Side-chain swaps in a minibinder against ATP synthase subunit delta

The starting design was a 71-residue minibinder that laid its strands and adjoining loops across helices of ATP synthase subunit delta from an FCB group bacterium.

Target sequence, possibly a single domain: MNAPEVVRRYAATLLEAAAELKSEAQVQADVERLQATLEVSAELSSCLRNRLMDSQVHRSLLESLFAGKVQPLTLNFLLLLAERRRAGLLPEILAAFTDLFDARQGILQAEVRSAVELSEEQREQLRQRLEVYTGKQVRLSARVDSSLKGGAIAQVGDTVFDGSLVRHLQRLQEQLAGALATHR

Starting binder sequence: SVQVLDIFQDEDGEWVLRVRDENGEERDLDREELMSLLENRPLIVADKDDNLYFAYVKDGELEVKEIRFLQ

Structure prediction before any mutation:
């Protein structure tokens, strides 16, 4: 059984279970918490990917860290992954869950690549502008792409905005200057 | 603490959870044990063929649903 198939099955199962309990939003919040924890702890990420480790060690670790901190369904799911020796796929499963959650909620995923890092304020203002333009909720992710010679590119779903919309937002939003280059 | 090995319906249509206990022995949880396990905690479990099920208690009754990918 290949890893992409396993990732899709487990993510979809968690989402359907959350839907039955009417707790999709709460489980997504748990997913975001787990992703943040994995991002800041290379030691945890490395441990979960260590296939020489006993599955009971993975199980005990996840229970110790997250019991009482996430929904019961979410915790049970983490323990299941450990028992099935799939704890190493947790980052991919969490990402797949978010994709499925966003699709079900009608949330558009937007990626902004910019020559310079966006501030939190700039990201929030851009997210709000994209929501006005699209008429939908937007999940914004931003990254620095040094291959850009200047400016920014926004991708919303399969649509890429590199031109007038981004420049229009820049002209209306001076605080976007850090990402879209502003001159004073 | 027990390791879940399988979930299936017996010949009477009752859901059974097969587990391995601390001593390494396999046994099947009866309805009361399964209900107690689920009382405060819904579970996602896998059968021996890695099919996934969602099990929980609703209105004092055991609910088990196979989660299938309709693709």
């Amino acid at each position: 059984m290949n890893a992409p198939e396993v990732v899709r099955r487990y993510a979809a199962t968690l989402l359907e279970a959350a839907a039955e309990l009417k707790s999709e939003a709460q489980v997504q919040a748990d997913v975001e918490r787990l992703q943040a924890t994995l991002e800041v702890s290379a030691e945890l990420s490395s441990c979960l990917r260590n296939r020489l480790m006993d599955s009971q060690v993975h199980r005990s670790l996840l229970e110790s860290l997250f019991a009482g901190k996430v929904q019961p369904l979410t915790l049970n799911f983490l323990l299941l992954l450990a028992e099935r020796r799939r704890a190493g796929l947790l980052p991919e499963i969490l990402a797949a869950f978010t994709d499925l959650f966003d699709a079900r909620q009608g949330i558009l995923q937007a990626e902004v690549r910019s020559a310079v890092e966006l501030s939190e304020e700039q990201r929030e203002q851009l997210r709000q502008r994209l929501e006005v333009y699209t008429g939908k909720q937007v999940r914004l992710s931003a990254r620095v792409d040094s291959s850009l010679k200047g400016g920014a590119i926004a991708q919303v779903g399969d649509t890429v905005f590199d031109g007038s919309l981004v420049r229009h937002l820049q002209r209306l939003q001076e605080q976007l200057a850090g990402a879209l280059a502003t001159h004073r | 603490s027990v390791q879940v090995l399988d979930i299936f319906q017996d010949e009477d249509g009752e859901w059974v959870l097969r587990v391995r206990d601390e001593n390494g022995e396999e046994r099947d949880l009866d309805r009361e044990e399964l209900m107690s396990l689920l009382e405060n905690r819904p579970l996602i479990v896998a059968d021996k063929d890695d099919n996934l099920y969602f099990a929980y208690v609703k209105d004092g009754e055991l609910e088990v649903k196979e989660i299938r990918f309709l693709q």

Binder Ile44 sat against a largely hydrophobic patch formed by target Thr13, Leu14, Ala17, Leu73, Phe77 and Leu80. On the neighbouring strand, binder Leu52 and Phe54 followed the target helix running from Arg9 to Leu21, while binder Asp50 formed salt bridges with target Arg84 and Arg86.

All structures, and every gain, loss or lack of change described here, were computed rather than measured. Each design was made from and compared with the baseline, the best design up to that point. Swapped residues always belong to the binder, and the residues they touch to the target.

The first design changed Leu52 to His, where leucine had packed against Arg9, Tyr10 and Thr13. Predicted affinity rose, and this became the baseline. Histidine kept that packing and added a hydrogen bond to Thr13, suggesting that a compact polar ring suited the threonine's hydroxyl.

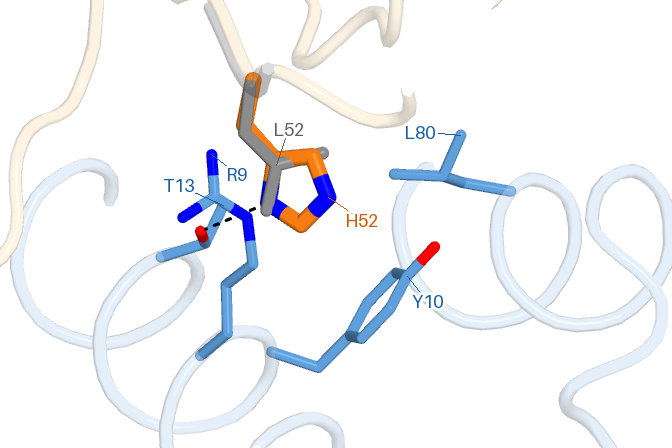
Leu52 to His beside target Arg9, Tyr10 and Thr13, with the old side chain in gray, the new one in orange and target residues in blue. Dashes in these pictures mark polar contacts in a single prediction; the text follows the consensus of the predictions, so the two can differ.

Ala46 to Asp was then paired with Phe54 to His. The alanine had only grazed Leu80 and Arg84, whereas the phenylalanine lay on Ala17, Glu20 and Leu21. The design was predicted to bind far worse. It could not be placed reliably on the target, so the contacts offered no explanation, though both swaps brought polar groups near hydrophobic surface.

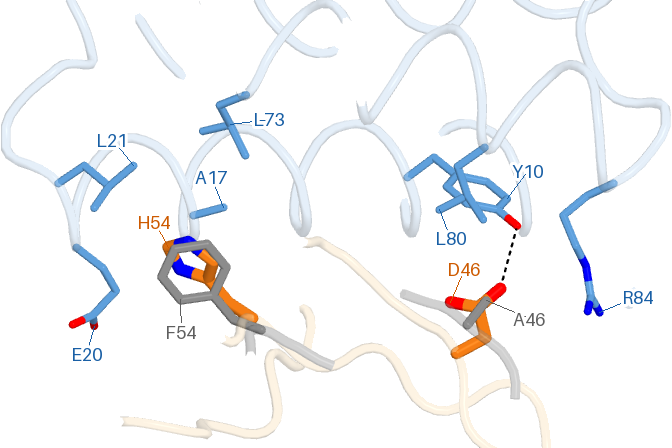
Ala46 to Asp and Phe54 to His, with target Ala17, Glu20, Leu21, Leu80 and Arg84.

Ile67 to Ser altered a loop residue resting on Thr13 and Glu16. The predicted effect was about neutral, and isoleucine stayed. Serine hydrogen-bonded to both residues, perhaps making up for the lost hydrophobic bulk.

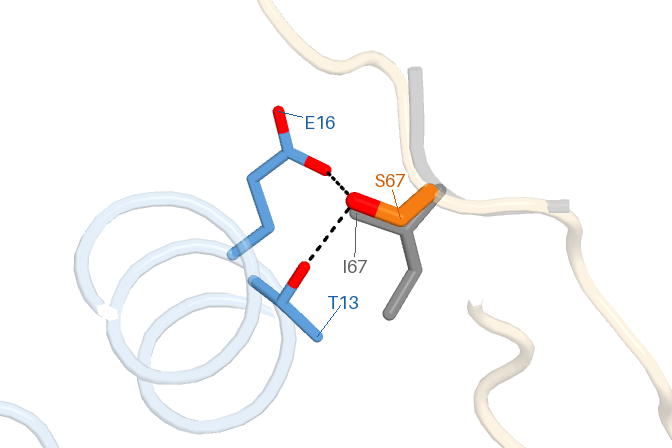
Ile67 to Ser, with target Thr13 and Glu16.

The next design combined Phe54 to Leu, Tyr56 to Trp and Val57 to Ile. Only the phenylalanine, on Ala17, Glu20 and Leu21, had made steady contact. The predicted effect was positive, and all three swaps entered the baseline. Leu54 kept the same partners, Trp56 reached Glu20 and Leu21, and Ile57 made no lasting contact. Binder Pro42 also gained packing on target Leu73 and a backbone hydrogen bond to Asn76, which binder Ile44 lost. The larger indole plausibly extended the covered surface, but no swap was tested alone.

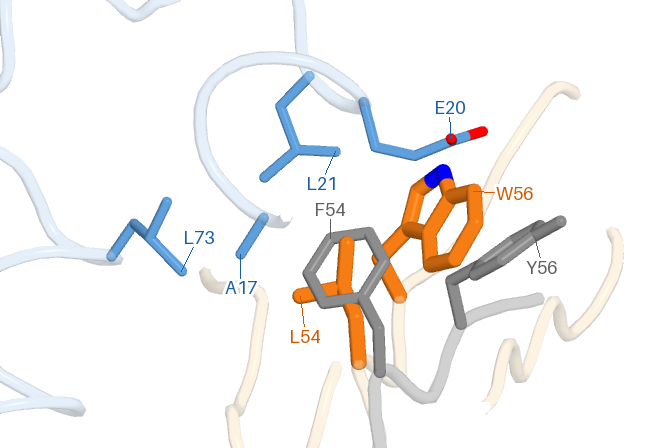
Phe54 to Leu and Tyr56 to Trp, with target Ala17, Glu20, Leu21 and Leu73.

Arg41 to Met came with Leu54 to Ile. The arginine had brushed Pro72 and Asn76, and the leucine had covered Ala17, Glu20 and Leu21. Predicted affinity fell sharply. Met41 remained marginal, while Ile54 held only Ala17. Branching near the backbone may have cost it the necessary reach, although the methionine could have contributed.

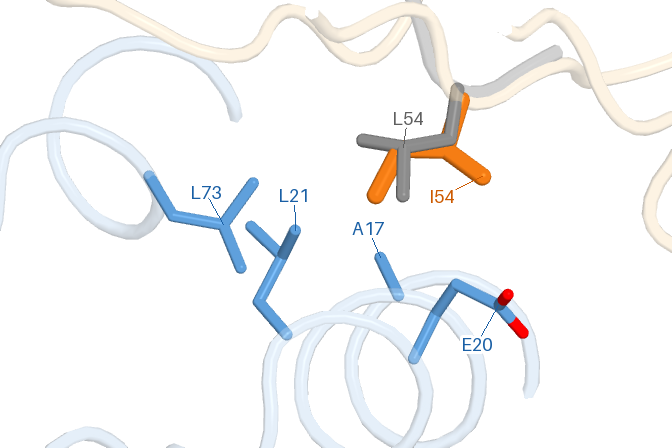
Leu54 to Ile, with target Ala17, Glu20 and Leu21.

Leu43 to Phe enlarged a side chain lying against Asn76. Predicted affinity was essentially unchanged, so leucine was retained. The ring found the same partner and apparently nothing more.

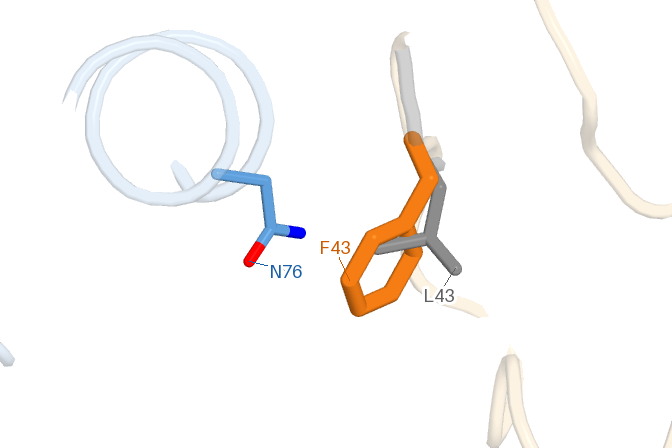
Leu43 to Phe, with target Asn76.

Ile44 to Leu, Leu54 to Pro and Phe69 to Pro were made together. Ile44 had occupied the hydrophobic patch, Leu54 had spanned Ala17, Glu20 and Leu21, and Phe69 had lain on Arg8, Arg9 and Ala12. The predicted effect was strongly negative. Leu44 lost Leu14 and Leu80, Pro54 kept only Ala17, and Pro69 only Arg9. Packing thinned at each site, and proline, lacking a backbone NH, may also have disturbed the strand at position 54.

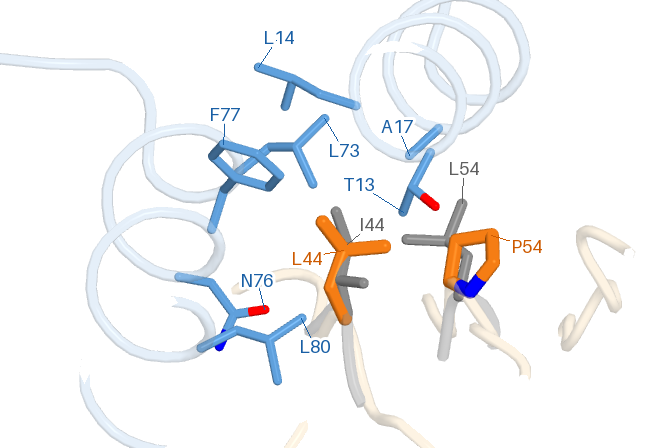
Ile44 to Leu and Leu54 to Pro, with target Leu14, Ala17, Leu73, Phe77 and Leu80.

Asp50 to Gly removed a carboxylate that, in this baseline, formed salt bridges with Arg9 and Arg84. This design was predicted to bind worse. The backbone hydrogen bond to Arg9 survived but the salt bridges did not, implying that negative charge mattered among these arginines.

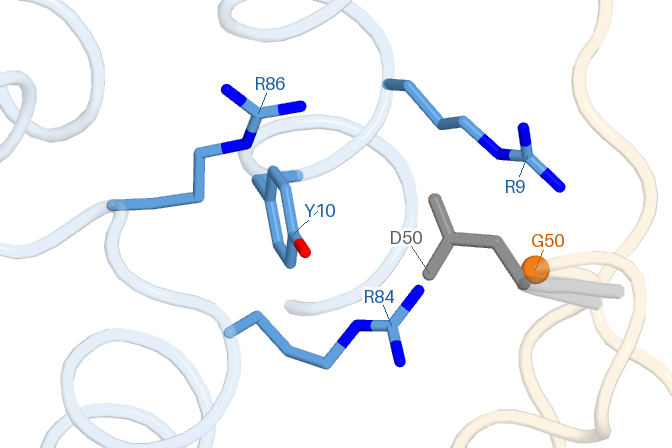
Asp50 to Gly, with target Arg9, Tyr10, Arg84 and Arg86.

Gln3 to Val and Val4 to Pro changed first-strand residues that had no steady hold on the target. Predicted affinity rose, and both were carried forward. Val3 packed on Arg59 and Glu83, Pro4 grazed Glu83, and binder Asp50 regained its salt bridge to target Arg86. Valine probably used the aliphatic stems of these charged residues, while proline may have stiffened the segment; their shares could not be separated.

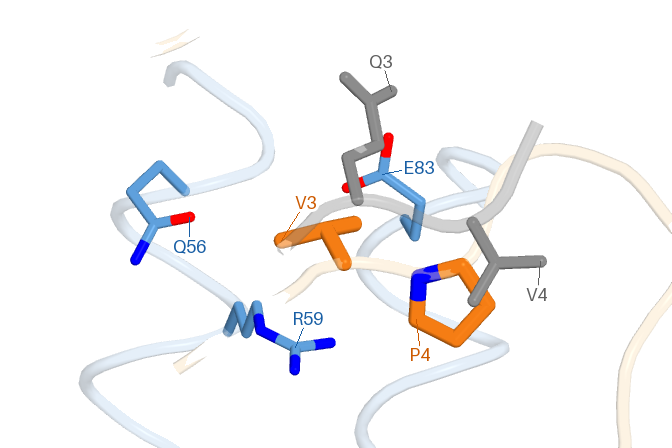
Gln3 to Val and Val4 to Pro, with target Gln56, Arg59 and Glu83.

His52 to Tyr replaced the ring that packed on Arg9, Tyr10 and Thr13 and hydrogen-bonded to the threonine. The predicted effect was negative. Tyrosine additionally reached Leu80 and bonded to Tyr10, but the Thr13 bond disappeared, as did the salt bridge from binder Asp50 to target Arg86. The longer ring may have displaced better interactions than it made.

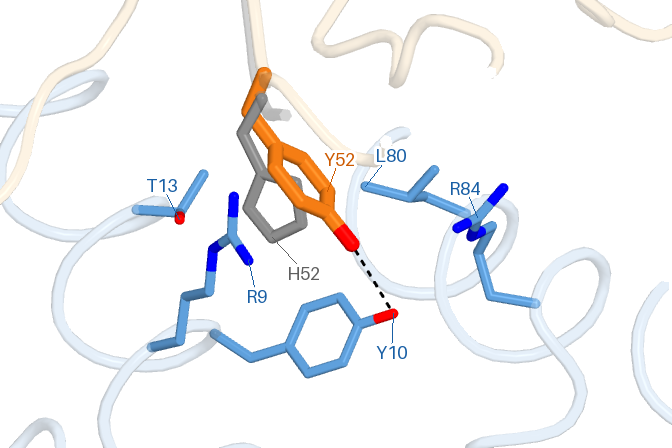
His52 to Tyr, with target Arg9, Tyr10, Thr13 and Leu80.

Leu43 to Val, at the Asn76 contact, was combined with Leu70 to Pro, at a loop position without a stable partner. Predicted affinity fell. Valine scarcely reached Asn76 and may have been too short, though Pro70, still out of contact, could have altered the loop.

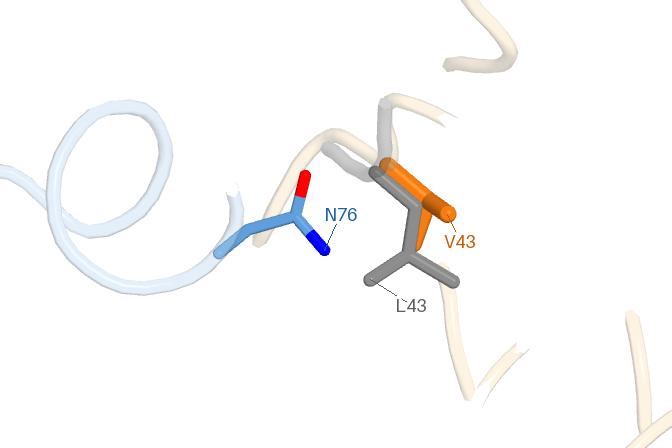
Leu43 to Val, with target Asn76.

Another design joined Val3 to Glu with Leu54 to Phe. The valine had rested on Arg59 and Glu83, and the leucine on Ala17, Glu20 and Leu21. It was predicted to bind much worse. Glu3 lost Arg59 and lay against the like-charged Glu83. Phe54 added Leu73, but binder Ile67 and Phe69 lost target Ala17 and Ala12, respectively. Charge repulsion and a shift caused by the bulkier ring were both possible causes.

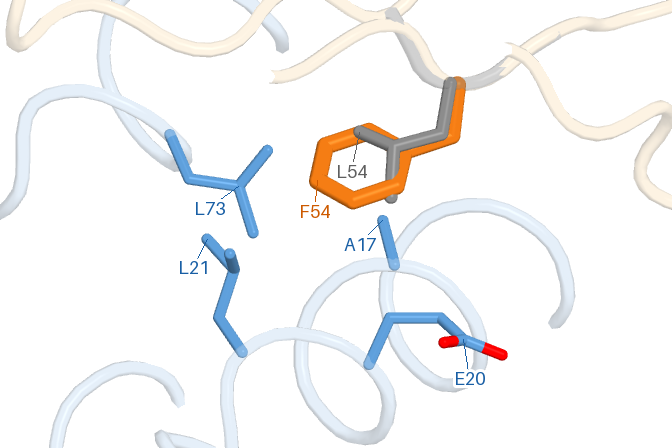
Leu54 to Phe, with target Ala17, Glu20, Leu21 and Leu73.

Leu5 to Val and Asn40 to Ser involved residues that only skimmed Glu83 and Pro72, respectively. The predicted effect was negligible, and neither was kept. Val5 still skimmed Glu83 and Ser40 had no steady partner, consistent with both positions being peripheral.

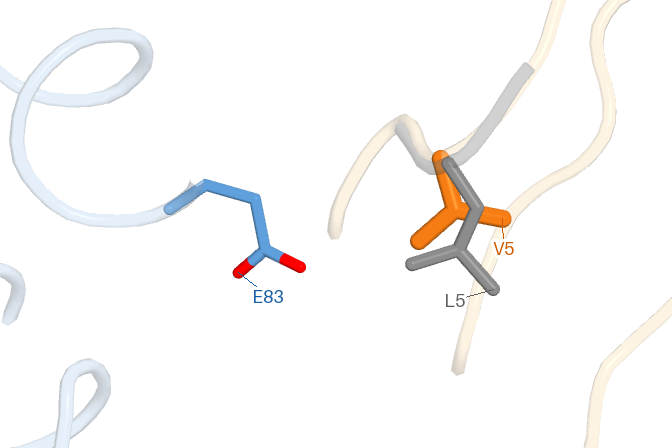
Leu5 to Val, with target Glu83.

Leu43 to Lys accompanied Asp50 to Tyr. The leucine had touched Asn76, while the aspartate had hydrogen-bonded to Arg9 and Tyr10 and paired with Arg84 and Arg86. Predicted affinity fell steeply. No dependable bound arrangement emerged, leaving no contacts to interpret. Losing the carboxylate probably hurt, as with glycine, and added bulk or the lysine's charge may have compounded it.

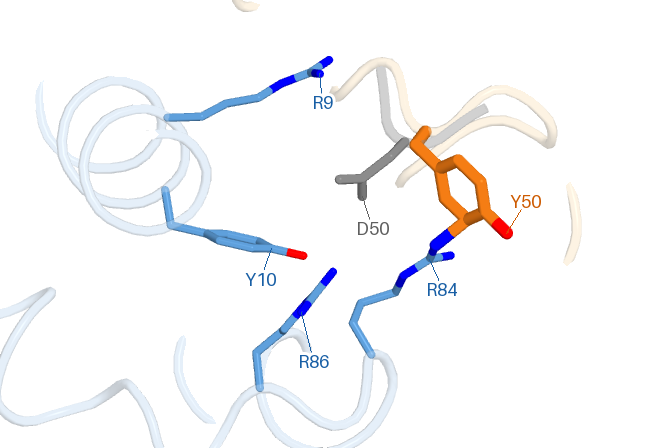
Asp50 to Tyr, with target Arg9, Tyr10, Arg84 and Arg86.

Val3 to Glu was also tried with Phe69 to Val. Val3 had contacted Arg59 and Glu83, and Phe69 had contacted Arg9 and Ala12. The pair was predicted to bind worse. Val69 kept both partners, whereas Glu3 traded Arg59 for a hydrogen bond to Gln56 and remained beside Glu83. The salt bridge from binder Asp50 to target Arg86 was lost. Both designs containing Glu3 thus pointed to an unsuitable charge, without isolating it.

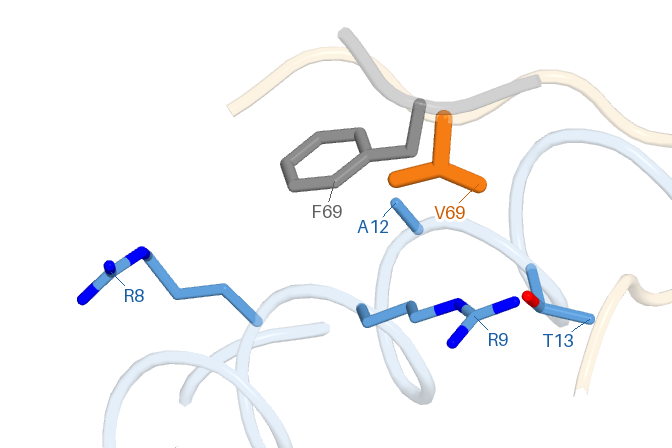
Phe69 to Val, with target Arg9 and Ala12.

Arg41 to Lys, Pro42 to Leu and Ile44 to Val altered the stretch leading into the hydrophobic patch. Arg41 had brushed Pro72 and Asn76, Pro42 had packed on Leu21 and Leu73 with a backbone bond to Asn76, and Ile44 had covered the patch itself. The predicted effect was large and negative. Lys41 lost contact, Leu42 lay on Glu20 and Leu21, and Val44 packed only on Leu80, taking over the Asn76 bond. Binder Leu54 and Trp56 both lost target Leu21. Leu42 may have crowded them out while the smaller valine left the patch underfilled.

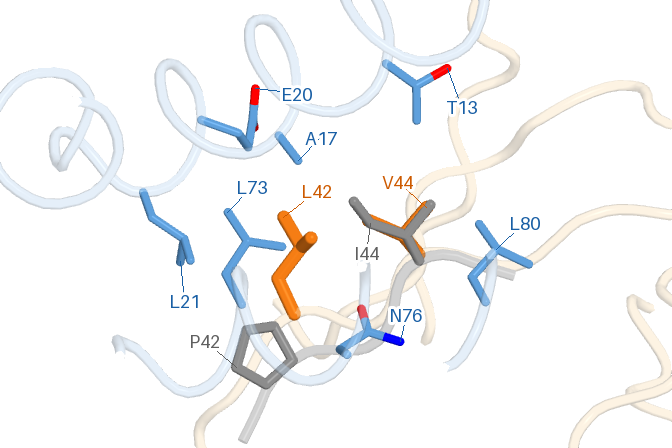
Pro42 to Leu and Ile44 to Val, with target Ala17, Glu20, Leu21, Leu73, Asn76 and Leu80.

The best design overall carried Gln3 to Val, Val4 to Pro, Leu52 to His, Phe54 to Leu, Tyr56 to Trp and Val57 to Ile. It was predicted to bind far better than the start, with a confidently modelled interface.

Final binder sequence: SVVPLDIFQDEDGEWVLRVRDENGEERDLDREELMSLLENRPLIVADKDDNHYLAWIKDGELEVKEIRFLQ

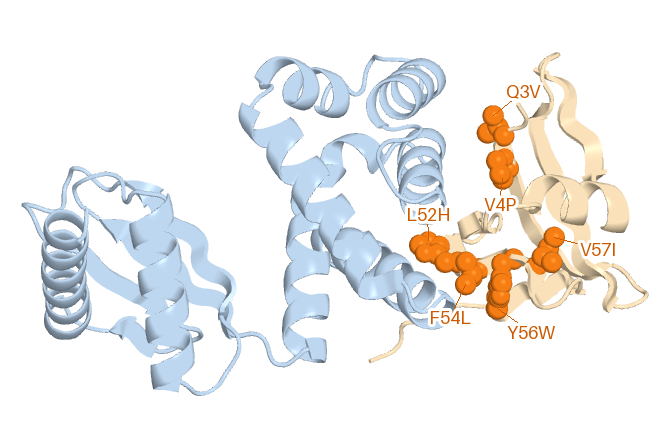
The final complex, with the target in pale blue, the binder in pale orange and side chains differing from the start as orange spheres.

The predictions favored a closely fitted hydrophobic centre: binder Ile44 on the target patch around Leu14, Leu73, Phe77 and Leu80, with binder Pro42, Leu54 and Trp56 gathered around target Leu21. Beside it, they favored an acid at binder position 50 for target Arg84 and Arg86, and histidine at 52 for target Thr13. At the edges, they favored a small hydrophobic residue at binder position 3 against target Arg59 and Glu83, and leucine or phenylalanine at 43 against target Asn76; position 67 accepted isoleucine or serine. They argued against removing the charge at 50 or placing tyrosine at 52 and, on the less certain evidence of combined swaps, against an acid at 3, a shorter residue at 43, or reshaping 42, 44 and 54, even with similar hydrophobic side chains.